Residue replacements in a minibinder against dihydroneopterin aldolase/epimerase

The target was a dihydroneopterin aldolase/epimerase domain-containing protein from Pseudomonadota.

Target sequence: MTTTSSIELKDIILNTNIGTYGPNDPVPDHHVLDLTLQIDTEKVLIPQDGMEHVFDYDPLIANLKALAQTGHRETQEWLMSQIAHLCAQRPAIQTIEIYLRKFPAHQGTGSVGVRLALDKVDFARLRAQP

Starting binder sequence: SAARRRLRRNRRDPRGYRREIRALIRQLEGRLELAQQAYQQAYEQAKEASDPEEKRALEERRNQLQPRIQALRRALRRLRAEEQQ

The predicted pose of the binder on its target:
Amino acid sequence: MTTTSSIELKDIILNTNIGTYGPNDPVPDHHVLDLTLQIDTEKVLIPQDGMEHVFDYDPLIANLKALAQTGHRETQEWLMSQIAHLCAQRPAIQTIEIYLRKFPAHQGTGSVGVRLALDKVDFARLRAQP
Amino acid sequence: SAARRRLRRNRRDPRGYRREIRALIRQLEGRLELAQQAYQQAYEQAKEASDPEEKRALEERRNQLQPRIQALRRALRRLRAEEQQ
């Protein structure tokens, strides 16, 4: 059994500008982000108390919110791809799982979204891309 | 915001408080309706435009309205929840 550790961001509200909506498909209120980040276990099983020993996710959250507001995107998948690249800038992150969905969905109920999970090999490959 | 702080100060007059909330709701509903109409107009004009430059300008106008509509909806949801207290 391999020891694993993660940071889980749940129900993060992103103010976005994604897609095009006709008369029968109203503009959604926002998008919601869940983000699971596998990180070095030494960032969770720490040797002593102190912020210097943990993964500081506050700048990541701020950057995600700012990224979401950088103009119009045609697709949720493009924002998701940009989120993956943003996470790849942090060397402590080993894998990611991203779930991005709009609220409310079509006809004012539920949600519609996309999910992406990258394992260590695929995430390392993403990080290596120019 | 100043409007939300003013509403909080008026909680000792429940009838006046509800009247102010309802008035603000009606004001924002009017602004939302205008923004939705502008979005729909730009949406339809962009679909029918044959000139690429005109089409792009109309699409940009349409896209700039989306965050406006979203902000108005968020404000209305907060006010309607406040009205029910």

All structures and binding effects described here were predicted by computation, and none was measured.

The first mutant combined Y39R, Q40A and I69V. Binder Y39 had hydrogen-bonded to the backbone of target Y21, Q40 had rested on target P23, and I69 had grazed target V27. The mutant was predicted to bind more tightly than the start and became the baseline for further replacements. R39 bonded to the backbones of both target Y21 and G22, A40 still met P23, and V69 made no lasting contact. Binder Y43 and R74 gained contacts, while Q66 lost some packing. Arginine's several hydrogen-bond donors may have helped, though no replacement was tested alone.

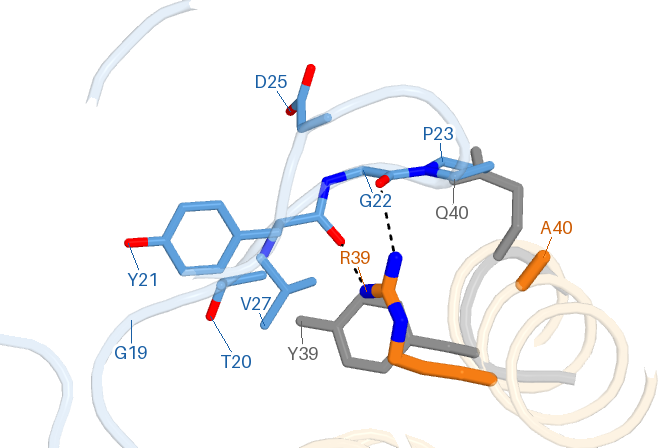
Y39R and Q40A near target Y21, G22 and P23, with old side chains gray, new ones orange and target residues blue. Dashes in these pictures mark polar contacts in a single prediction; the text goes by what most predictions agree on, which may be fewer bonds.

The second mutant carried A40G and Q66G. A40 had touched target P23, while Q66 had hydrogen-bonded to target N17 and the backbone of I18 and G19. Predicted binding was far weaker than the baseline's, and no reliable complex emerged. Glycine cannot supply glutamine's side-chain bonds, and it may also have loosened both helices.

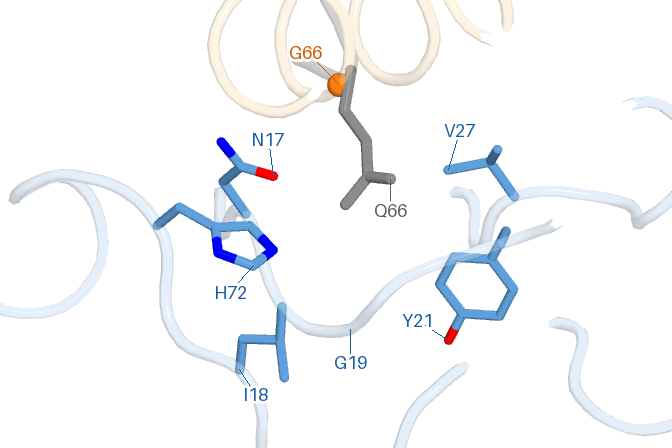
Q66G beside target N17, I18 and G19.

Next came R39K, A40E and Q70L. R39 and A40 had contacted the target loop from Y21 to P23, and Q70 had lain against target V27 while bonding to the P28 backbone. This mutant was predicted to bind much more weakly, with no dependable placement. Leucine lacks glutamine's amide and lysine has less reach than arginine, so lost backbone bonds were a plausible cause.

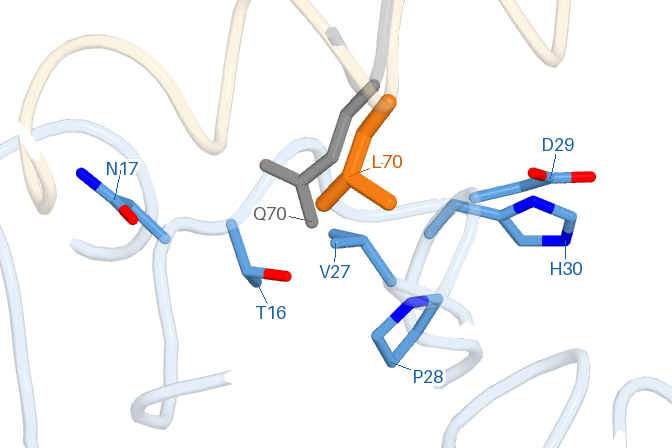
Q70L near target V27 and P28, overlaid on the baseline pose.

R39H was paired with N63F. R39 had bonded to the target backbone at Y21 and G22, and N63 had both touched and hydrogen-bonded to target H72. The pair was predicted to weaken binding greatly, leaving the new contacts uncertain. Histidine may have been too short, or phenylalanine too bulky for a polar contact.

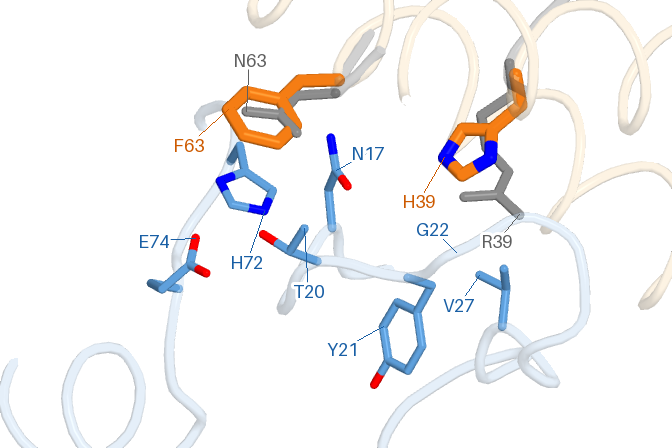
N63F and R39H with target N17, Y21, G22 and H72.

R73D and R74H replaced neighboring arginines that had bonded to the backbone of target V27 and D29, respectively. Far weaker binding was predicted, without a credible pose. Removing positive charge and adding a carboxylate near the acidic D29 was probably unfavorable.

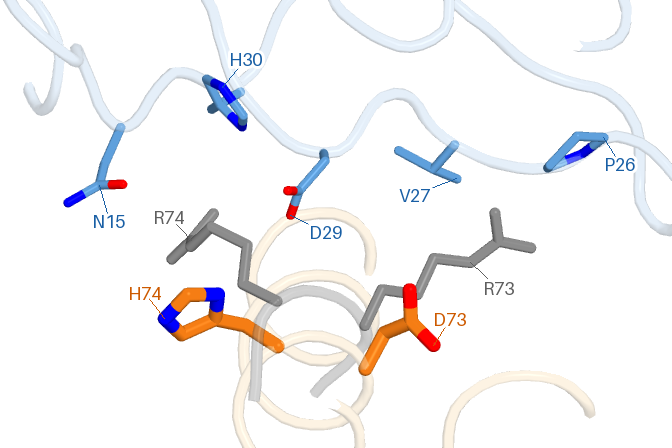
R74H and R73D near target N15, V27 and D29.

The sixth mutant contained E44I, Q70G and R77Q. E44 had only brushed target P23, Q70 had contacted target V27 and P28, and R77 had formed a salt bridge with target D29. It was predicted to bind much more weakly and could not be placed reliably. Losing the amide and the salt bridge likely mattered more than altering the marginal E44.

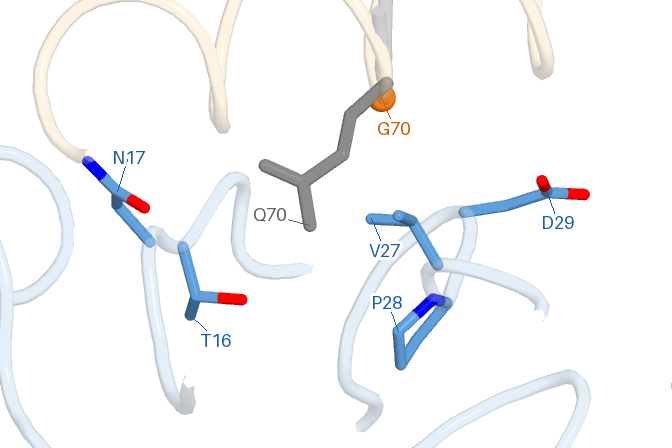
Q70G near target V27, P28 and D29, superimposed on the baseline pose.

A40M and R73M were tried together. A40 had touched target P23, and R73 had bonded to the backbone of target V27. Predicted binding tightened, and both methionines entered the baseline. M40 covered target G22 and P23, while M73 lay against V27 and D29. Binder Q70 gained a bond to the target T16 backbone, although R39 lost its bond to G22. Flexible, nonpolar methionine may have fitted these surfaces well enough to offset the lost bonds, but the two contributions could not be separated.

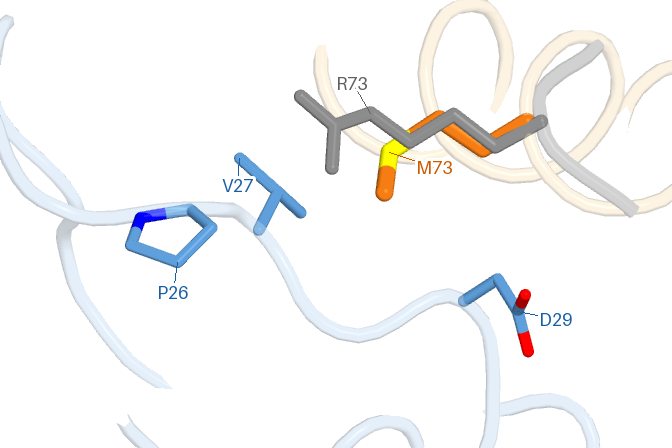
R73M beside target P26, V27 and D29.

The eighth mutant introduced P67H and R74I. P67 had rested on target N17, while R74 had touched target N15 and D29 and bonded to the D29 backbone. The prediction was for far weaker binding, with no trustworthy arrangement of the chains. Isoleucine offered neither arginine's charge nor its donors, and histidine may have crowded N17.

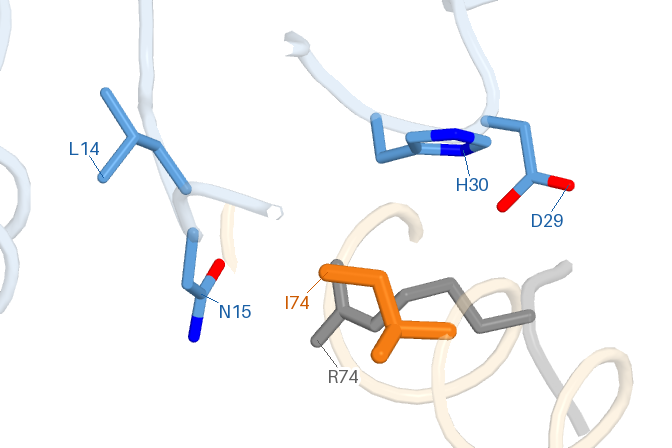
R74I near target N15, D29 and H30.

Y43T and R62N followed. The Y43 ring had stretched along target T20 through P23, and R62 had touched and hydrogen-bonded to T20. This mutant was predicted to bind much more weakly, and its position was unresolved. The shorter side chains may have failed to reach the loop.

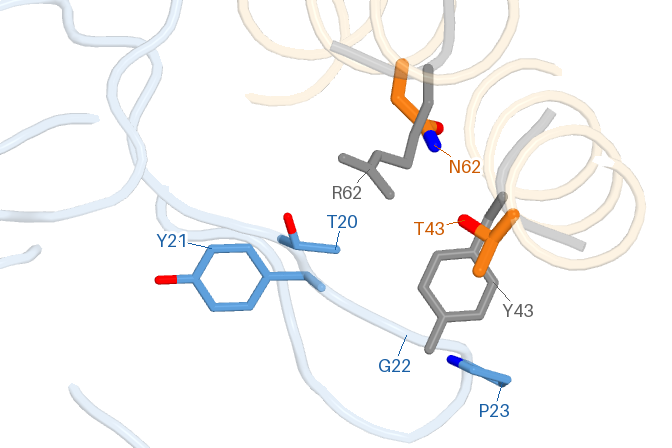
Y43T and R62N by target T20 through P23, laid onto the baseline pose.

Y43E alone then replaced the ring that had covered target T20 through P23. Predicted binding became far weaker, with no convincing complex. This isolated position 43 and suggested that the loop favored a broad aromatic surface, which neither glutamate nor threonine could offer.

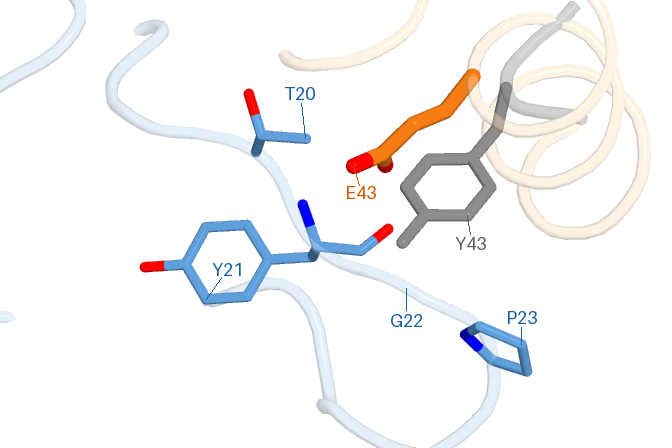
Y43E by target T20 through P23, overlaid on the baseline pose.

The eleventh mutant joined Q70I with M73F. Both old residues had contacted target V27 and D29, and Q70 had also bonded to the target backbone at T16 and P28. It was predicted to bind far more weakly, and its contacts could not be assigned. Added hydrophobicity apparently did not make up for the missing amide, and the rigid ring may have fitted poorly.

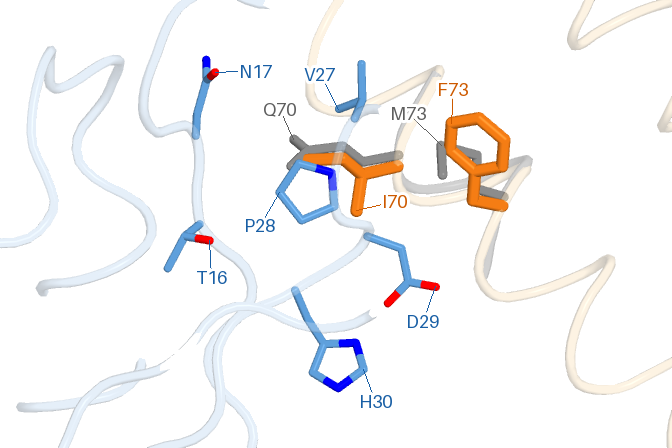
Q70I and M73F near target T16, V27, P28 and D29, placed on the baseline pose.

The single replacement P67G removed the proline ring that had rested on target N17. The mutant was predicted to bind more tightly and became the baseline. G67 hardly reached N17, but binder R39 regained its bond to target G22 and met V27. Binder Q66 exchanged a backbone bond at target I18 for one at Y21, and Q70 lost contact with target D29. Removing a rigid proline from the helix may have let neighboring residues settle better against the target.

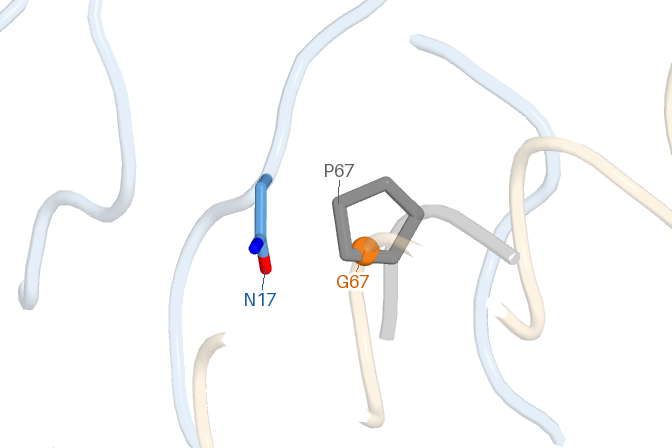
P67G beside target N17.

R39I changed only the arginine that had bonded to the backbone of target Y21 and G22 and touched V27. Much weaker binding was predicted. I39 made no persistent contact, and binder Y43 lost its packing against target T20, Y21 and G22. A long hydrogen-bond donor at position 39 therefore seemed to help hold the loop against Y43.

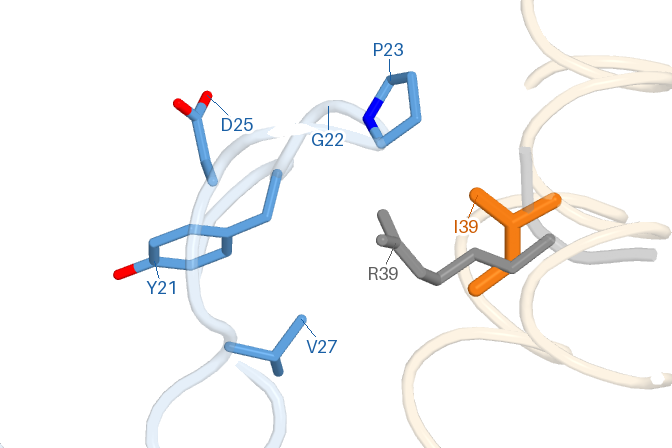
R39I near target Y21, G22 and V27.

The fourteenth mutant combined R62K, M73I and R74K. On the target, R62 had touched T20, M73 had covered V27 and D29, and R74 had bonded to the backbone of T16 and D29. It was predicted to bind far more weakly, with no reliable pose. Since charge was preserved, side-chain shape or hydrogen-bond geometry probably mattered.

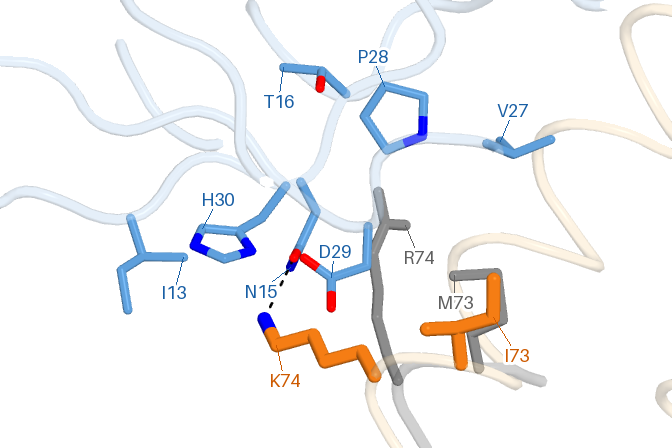
R74K and M73I near target N15, T16, V27 and D29.

Y43N, R62S and R74N came next. Y43 had lain along target T20 through P23, R62 had met T20, and R74 had engaged target N15, T16 and D29. Predicted binding weakened sharply, and the placement was uncertain. Small polar groups presumably could not reproduce the ring's surface or the arginines' reach.

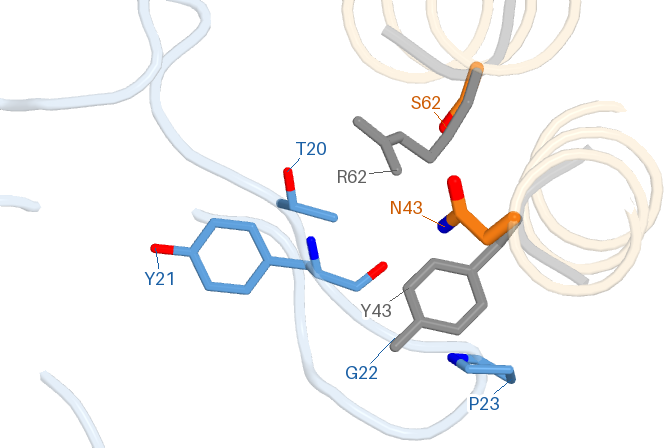
Y43N and R62S by target T20 through P23, superimposed on the baseline pose.

M40Y and R77P replaced the methionine on target P23 and the arginine paired with target D29. This mutant was predicted to bind more weakly. Y40 still touched P23, but the salt bridge disappeared, binder M73 lost target D29, and R39 lost target G22 and V27. The missing charge or a helix distorted by proline could explain this, although tyrosine may have contributed.

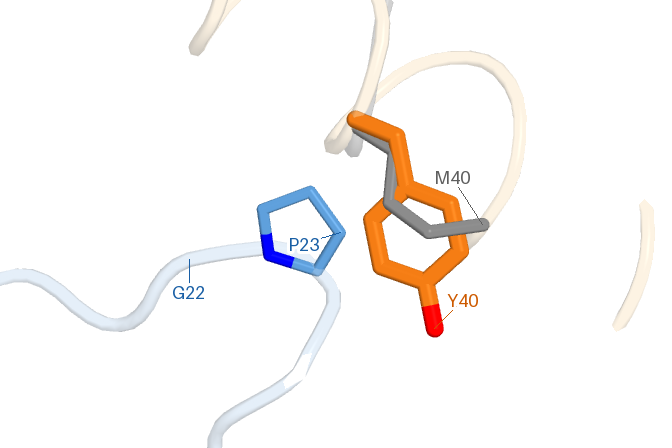
M40Y beside target G22 and P23.

Another mutant carried R62P, Q66T and G67A. R62 had touched target T20, Q66 had bonded to target N17 and the backbone of G19 and Y21, and G67 had skimmed N17. Binding was predicted to be much weaker, and no dependable complex resulted. Proline may have disturbed the helix, and threonine was probably too short to span glutamine's partners.

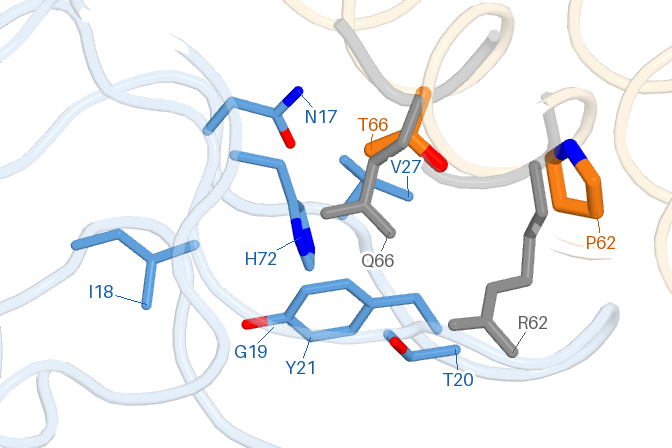
Q66T and R62P near target N17, G19, T20 and Y21.

The best design overall was the twelfth mutant, which differed from the start by Y39R, Q40M, P67G, I69V and R73M and was predicted to bind far more tightly.

Its sequence: SAARRRLRRNRRDPRGYRREIRALIRQLEGRLELAQQARMQAYEQAKEASDPEEKRALEERRNQLQGRVQALMRALRRLRAEEQQ

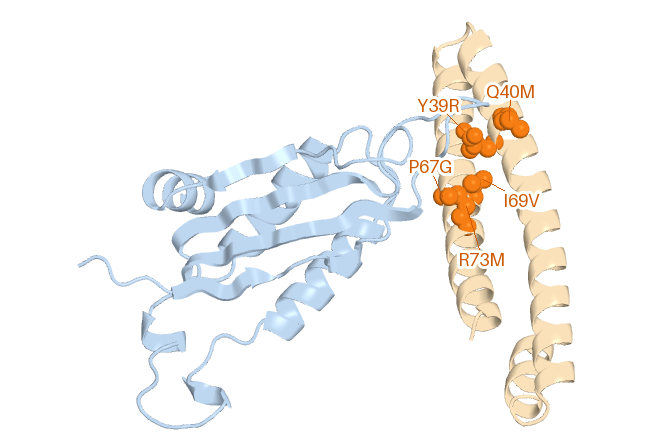
The whole final complex, with the target pale blue, the binder pale orange and side chains that differ from the start as orange spheres.

The predictions favored a binder that reached the target's loop backbone with long hydrogen-bonding side chains and packed closely beside them. The clearest evidence, from single replacements, supported arginine at binder position 39, tyrosine at 43 along target T20 through P23, and glycine over proline at 67. Combined replacements suggested, less directly, keeping amides at binder positions 63, 66 and 70, flexible methionines at 40 and 73, arginine at 62 against target T20, and arginines at 74 and 77 around target D29. The predictions disfavored mutants that shortened these amides and arginines or made them nonpolar, added negative charge near target D29, or introduced proline into the contacting helix.